The target is a DUF4878 domain-containing protein from Neisseria.

Target sequence: MRILSKSLSTLAVMMLVACSGHSPEDTAKDFTQKSYEGDAEAVIAMIHFPDQEKNKPGVEDMLNGKVKAAVSQQKAYADEYGGIDEISADPAVISGENNDAAQVEVHIRFKQGETKDDNVRLIKTDDGWKVRL

Starting nanobody, numbered sequentially along the chain: QVQLQESGGGLVQAGGSLRLSCAASGRTDSINAMGWFRQAPGKEREFVTAISGFDGYANYADSVKGRFTISRDNAKNTAYLQMNSLKPEDTAVYYCAGDLFTPGYSESSYNYWGQGTQVTVSS

The predicted pose of the binder on its target:
Amino acid sequence: MRILSKSLSTLAVMMLVACSGHSPEDTAKDFTQKSYEGDAEAVIAMIHFPDQEKNKPGVEDMLNGKVKAAVSQQKAYADEYGGIDEISADPAVISGENNDAAQVEVHIRFKQGETKDDNVRLIKTDDGWKVRL
Amino acid sequence: QVQLQESGGGLVQAGGSLRLSCAASGRTDSINAMGWFRQAPGKEREFVTAISGFDGYANYADSVKGRFTISRDNAKNTAYLQMNSLKPEDTAVYYCAGDLFTPGYSESSYNYWGQGTQVTVSS
């Protein structure tokens, strides 16, 4: 009986590894944290680019520029309030025919007491959950 | 660094239409989400609608679905709110709001705010 319980635990761990290891809640928190930390490269890597957008010349470069500008302002905002103190996420609201869309409400508290709430939209891809801006 | 300016408010009879505009200026290259909130006298400010500049996803409060339409001209950094079939209950100050990333439902989701424009719907 105890050996069978460990088999079930092993299956759960394998599923987490096979699914690239990130829940939609974890992805939303990481996206939010990296944005306020000014890590534009990490943020860009988390964003879902539809295939039609990837194929247009110059679109990816323009989008990267917009994200870098936005992340810079997010960092400046967070620094004004002393940086992030705490990030938490509500449970994801899952939707779509294949359970491949999610919305996550993320709650941010800054060290100087200001708070923000962000709604992060996500889509599940072959590479895990990605953010839809 | 980013300024939002609403226009298009005014007095209209019930059943009529208005179109609000919100022009963003300044460091607008960091604005993705734009939306509208409204505040009626004696009430808390409430979400009306918002739109993503990235993929055009829009959401609406239940009270305005089917009557209001948000749209956006990214080249002009301007959001529009087309309000049809107006009701006296739509009377409020309408505020434009902007955020760097995704459209949220709460006031705390938005970094930038306009000064508001009055919409009055007479019966």

No binding was measured: every structure and outcome here is a computed prediction.

Does S52->F/S108->N help, hurt, or leave binding unchanged?

Prediction: Neutral, so the starting design remains the running best. In CDR2, phenylalanine lacks the hydroxyl that let S52 hydrogen-bond to the backbone of target L133, and it only grazes target R121. In CDR3, N108 rests against target K116 and D117 but gives up the serine's hydrogen bonds to D117. A new backbone bond between binder T102 and target N119 may help offset these losses.

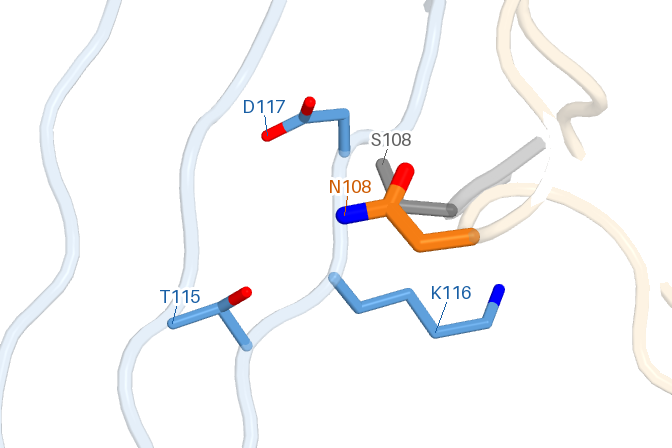
S108->N beside target T115, K116 and D117, with the old side chain in gray, the new one in orange and the target's residues in blue. Each close-up shows one of several predicted models, with close polar atoms joined by dashes; the discussion ignores those that don't recur across predictions.

Where does the S30->H/S108->E mutant stand relative to the running best?

Prediction: Far behind. In CDR1, S30 hydrogen-bonds to Q73 on a target helix, whereas H30 only brushes target A69. E108 trades the bonds to target D117 for contact with target K116, and binder D99 loses its salt bridge to that lysine. Adding a negative charge near the target's acidic D117 and D118 could be costly, though either mutation may be responsible.

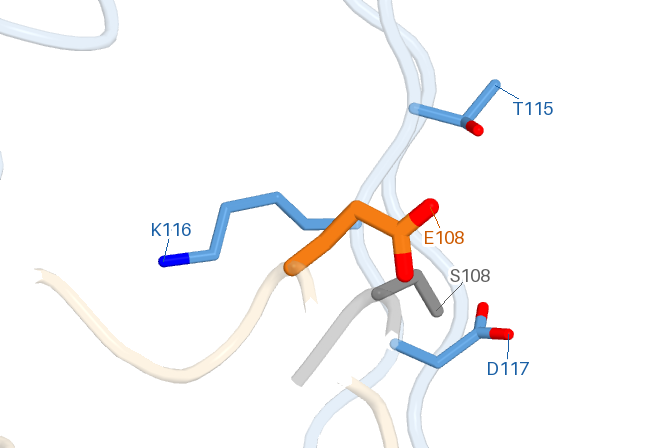
S108->E with target T115, K116 and D117.

How does F101->M/S108->H stack up against the running best?

Prediction: Ahead, and it becomes the running best. In CDR3, F101 lies against target S35, A70, V71, Q74 and L133; the flexible M101 settles against target F31 and Q74. H108 keeps only the backbone-to-backbone bond with target D117, while binder N111 now leans on target K116. Methionine may fit this largely nonpolar spot more comfortably than a rigid ring, but the contacts don't clearly explain the gain.

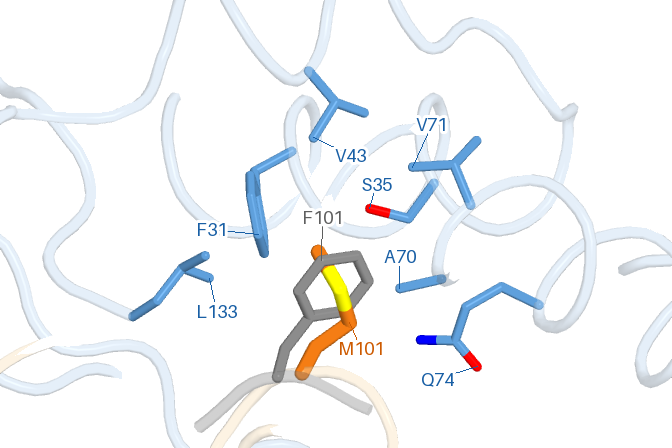
F101->M among target F31, S35, V43, A70, V71, Q74 and L133.

Is the T102->K/N111->S mutant predicted to bind more strongly?

Prediction: No, it appears to bind much more weakly. K102 exchanges a hydrogen bond to the backbone of target N119 for a salt bridge with target D118 and contact with target F31 and L133. Shortening N111 to serine ends its contact with target Y77 and K116, and binder R27 and S30 lose their hold on the target helix. Despite the salt bridge, a charged amine may be poorly suited to such nonpolar neighbors.

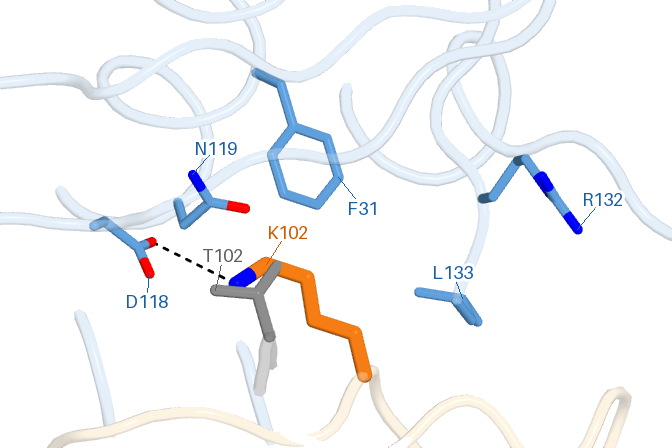
T102->K with target F31, D118, N119, R132 and L133.

Is S109->G/N111->R helpful, harmful, or neutral?

Prediction: Neutral, and the running best stands. S109 bonds to the backbone of target D117, while G109 uses its own backbone to bond with target K116. R111 keeps the contact with target Y77 but not K116. Binder S106 picks up a bond to target D117 as binder Y105 lets go of target Q103 and N119, so the exchanges seem to balance.

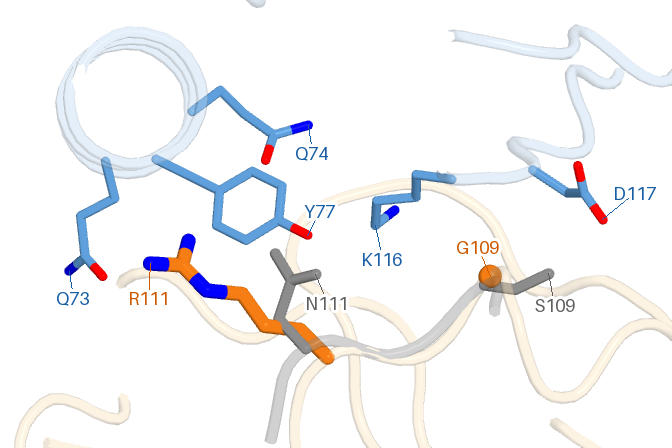
N111->R/S109->G near target Q73, Q74, Y77, K116 and D117.

Where does G104->A/Y112->F land relative to the running best?

Prediction: Behind. Both CDR3 positions are marginal before and after, with 104 skimming target N119 and 112 skimming target Q73. The losses come elsewhere, as binder R27, S30 and F54 slip off target Q73, A70 and I47, respectively. The mutated residues' contacts don't explain this, although replacing a glycine can restrict a loop's shape.

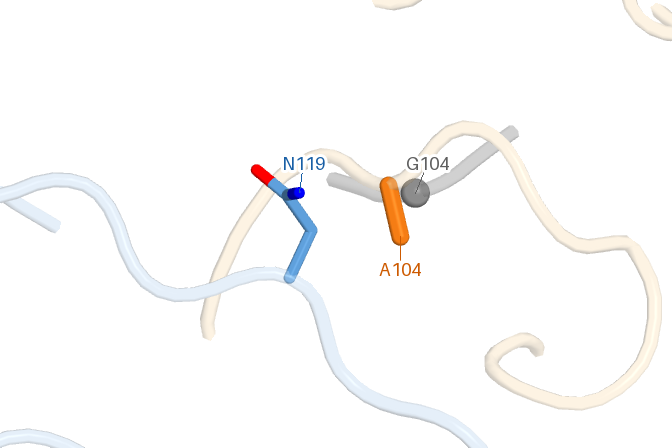
G104->A next to target N119.

How does the Y105->Q/S106->Y mutant compare with the running best?

Prediction: Far behind it. Y105 bonds to target Q103 and lies against target N119; Q105 bonds to target E105 instead. Where S106 hardly reaches the target, the bulky Y106 spreads over its K116, D117 and D118 and bonds to its E105 and D117. However, the pose shifts, and binder R27 and S30 lose their helix contacts. Accommodating the new ring may cost more than its contacts return.

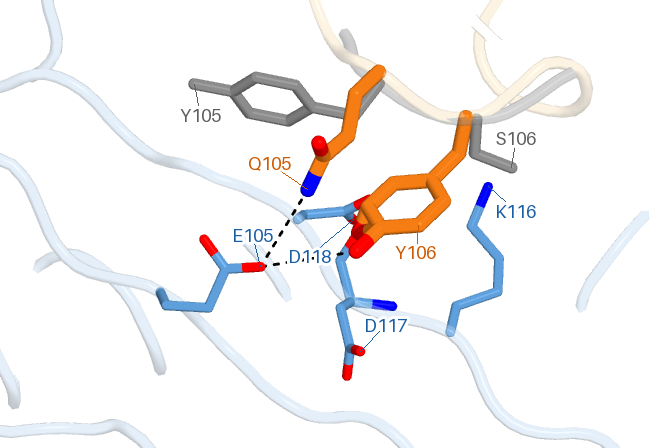
S106->Y/Y105->Q with target E105, K116, D117 and D118, the old binder laid onto the new pose.

Is L100->Q/Y105->N expected to strengthen binding?

Prediction: No, it appears comparable and is not kept. Q100 preserves the leucine's contacts with Q73 and Q74 on the target helix and adds A70, plausibly because glutamine suits that partly polar surface. N105 makes no lasting contact, while binder T102 and S106 engage target N119 and D117. The tyrosine's bond to target Q103 therefore looks dispensable here.

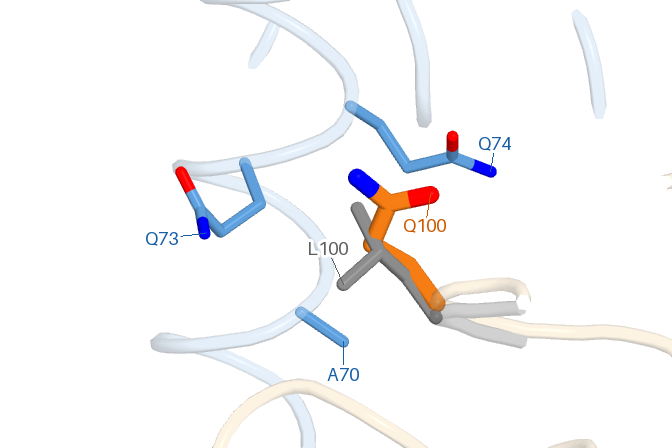
L100->Q against target A70, Q73 and Q74.

Does Y57->W/D99->F help, hurt, or make no difference?

Prediction: It hurts. In CDR2, W57 still lies against target R121, but without the tyrosine hydroxyl it loses the bond to target Q103. In CDR3, F99 gives up the salt bridge with target K116 and finds no steady partner, and binder N111 leaves target Y77 and K116. Escaping D99's unfavorable closeness to target D118 apparently doesn't repay these losses.

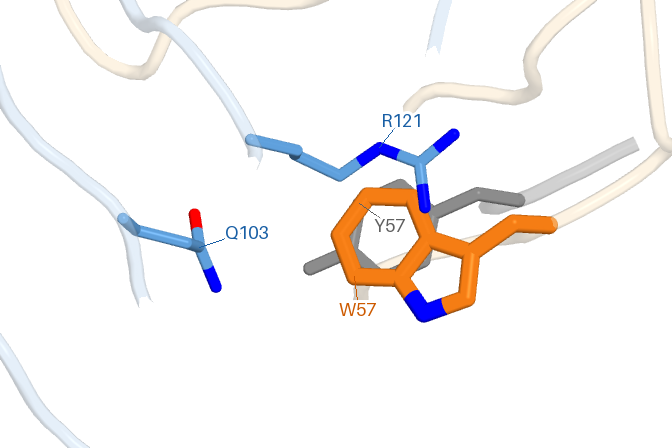
Y57->W with target Q103 and R121.

Where does the Y57->D/H108->S mutant fall relative to the running best?

Prediction: Behind. D57 forms salt bridges with target R121 and R132, at the expense of the ring's contact with R121 and the bond to target Q103. S108 bonds to target D117 but lacks the backbone-to-backbone link that H108 has. Exposed salt bridges often yield little because water competes for the charges, which may be why they don't make up the difference.

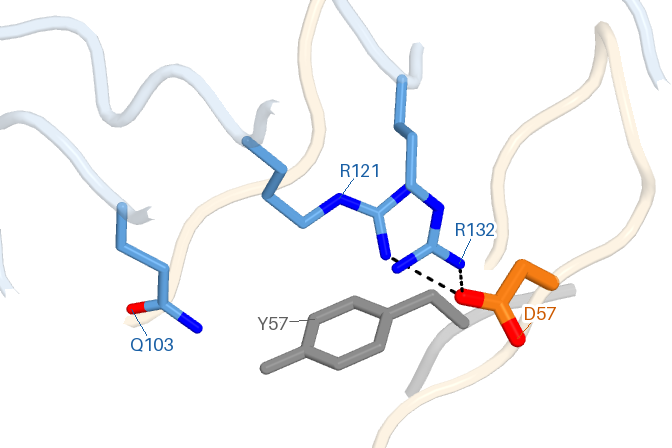
Y57->D with target Q103, R121 and R132.

How does D55->Y/Y57->H measure up to the running best?

Prediction: Roughly level, so nothing is carried forward. In CDR2, Y55 abandons the aspartate's salt bridge with target R121 and nestles against target P50, E53, L63 and L133. H57 keeps a ring against R121 but loses target Q103, and binder S52 loses its bond to L133. Added nonpolar contact seems to compensate for the missing polar interactions.

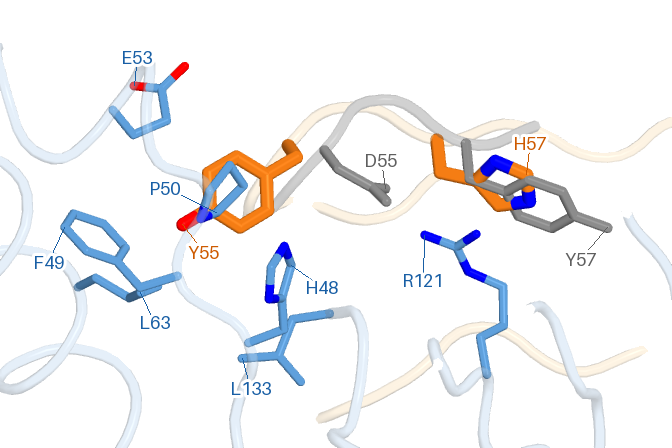
D55->Y/Y57->H among target H48, F49, P50, E53, L63, R121 and L133.

Is the S106->K/H108->T mutant predicted to bind more tightly?

Prediction: Yes, and it takes over as the running best. S106 only brushes target D117, whereas K106 lies along it and forms a salt bridge with target E105. T108 retains the backbone pairing with D117 and adds a hydrogen bond to it. A positive charge and a small hydroxyl both look well matched to these acidic target strands, though their contributions can't be separated.

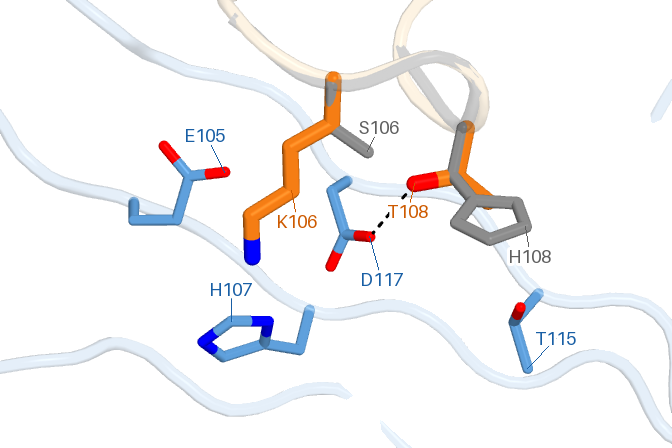
H108->T/S106->K with target E105, H107, T115 and D117.

Does T108->A/Y112->K help, hurt, or come out neutral?

Prediction: It hurts. A108 maintains the backbone pairing with target D117 but has no hydroxyl for a side-chain bond. Y112 only just reaches target Q73, and K112 has no stable contact. Binder K106 gains a salt bridge with D117, yet that isn't enough. The missing hydroxyl may matter, but so may the tyrosine, since both mutants replacing Y112 fall behind.

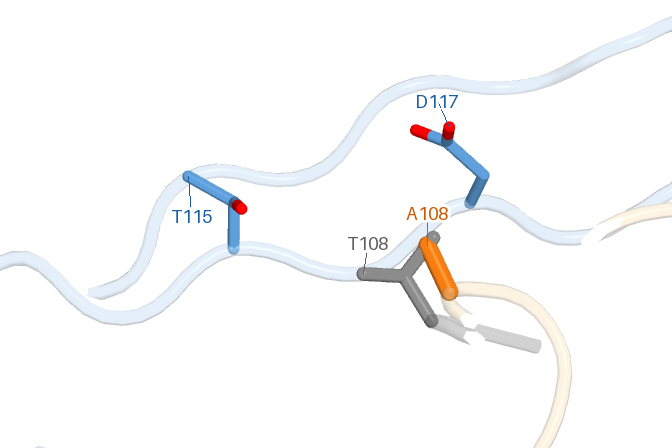
T108->A beside target T115 and D117.

Where does S30->R/F54->M stand against the running best?

Prediction: Far behind. R30 still bonds to target Q73 but loses the serine's snug contact with target A69 and A70. In CDR2, M54 keeps target F49, L63 and L133 but no longer reaches I47. The ring may fill this hydrophobic patch better, and since S30->H also appears in a large predicted drop, position 30 may have little room for bulk.

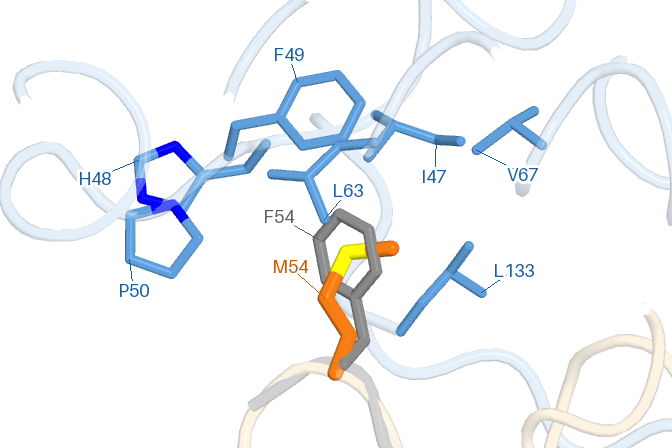
F54->M among target I47, H48, F49, P50, L63, V67 and L133.

How does the N32->L/T102->R mutant stack up against the running best?

Prediction: Far behind it. CDR1 position 32 scarcely meets the target with either side chain. T102 is only lightly engaged in the running best, while R102 presses against target F31, D118 and V120 and forms a salt bridge with D118. Binder R27 and S30 again lose helix contacts. The resemblance to the T102->K mutant suggests that a long, charged side chain here disturbs the wider fit.

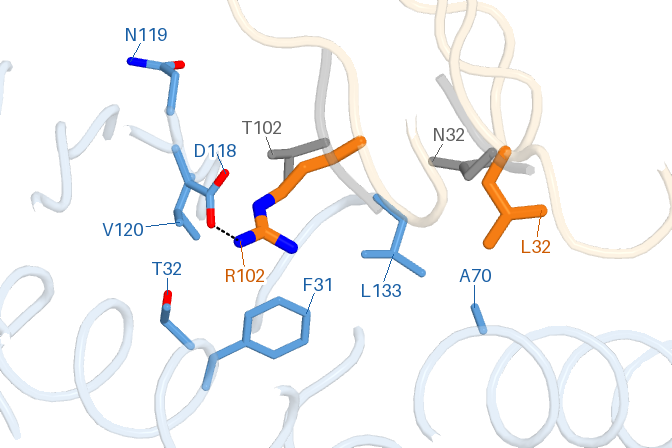
T102->R/N32->L with target F31, T32, A70, D118, N119, V120 and L133.

Is D29->L/T102->H expected to bind more strongly?

Prediction: Yes, and it becomes the running best. In CDR1, D29 only skims target K66, and L29 makes no steady contact. H102 turns the threonine's glancing touches into firm contact with target F31, D118 and N119, and adds V120. Next door, binder M101 gains target A70 and V71. A compact, mostly uncharged ring plausibly suits this mixed polar and nonpolar site, although an indirect effect of L29 can't be excluded.

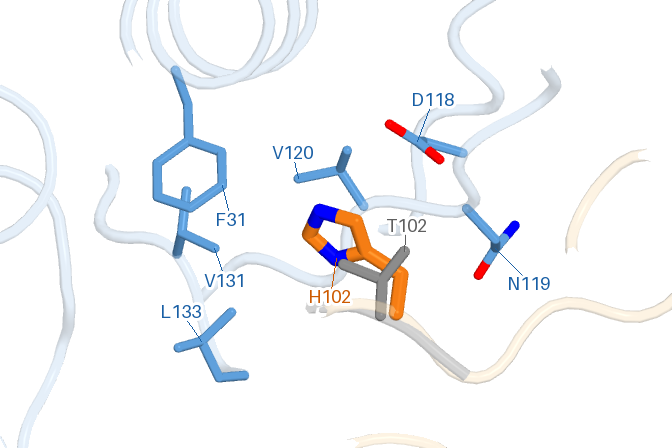
T102->H against target F31, D118, N119, V120, V131 and L133.

Is S52->K/K106->Y a help, a harm, or neutral?

Prediction: A large harm, so the running best is unchanged. K52 loses the bond to the backbone of target L133 and puts a positive charge near target R121. Y106 touches target E105 but cannot replace the lysine's salt bridge, and it leaves target D117. Since the S52->F mutant loses the same L133 bond and stays level, charge repulsion and the change at 106 are likelier causes.

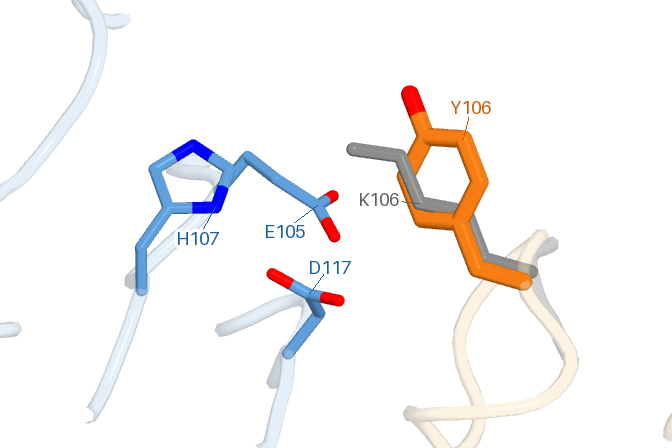
K106->Y with target E105, H107 and D117.

The best design overall carries D29->L/F101->M/T102->H/S106->K/S108->T. It is predicted to bind far better than the start, with a confidently modelled interface.

Final sequence: QVQLQESGGGLVQAGGSLRLSCAASGRTLSINAMGWFRQAPGKEREFVTAISGFDGYANYADSVKGRFTISRDNAKNTAYLQMNSLKPEDTAVYYCAGDLMHPGYKETSYNYWGQGTQVTVSS

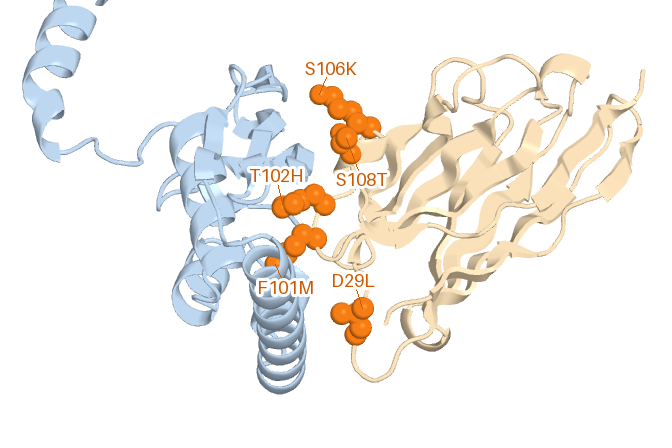
The final complex, with the target in pale blue, the binder in pale orange and the side chains that differ from the start as orange spheres.

So what does this target want? Every mutation was tested in a pair, so the preferences are inferences. In CDR3, the predictions favor a flexible nonpolar M101 against target A70, V71, Q74 and L133, and a compact H102 ring against target F31 and the D118 to V120 strand. They favor a positive K106 facing target E105, and a T108 that bonds to target D117 through both backbone and side chain. Binder D99, S109 and N111 hold target K116, with N111 also reaching target Y77, while leucine or glutamine at 100 can cover target Q73 and Q74.

In CDR2, the predictions favor F54 in the hydrophobic patch of target I47, F49, L63 and L133, and a tyrosine or histidine ring at 57 against target R121. Binder S52 bonds to the backbone of target L133 and binder D55 pairs with target R121 and R132, though both appear replaceable by aromatic residues.

The predictions argue against bulk at binder position 30, lysine or arginine at 102, tyrosine at 106, and like charges placed together, as with K52 near target R121 or E108 near target D117. Above all, they favor local gains that leave the rest of the interface seated, since several mutants win a salt bridge and still fall behind.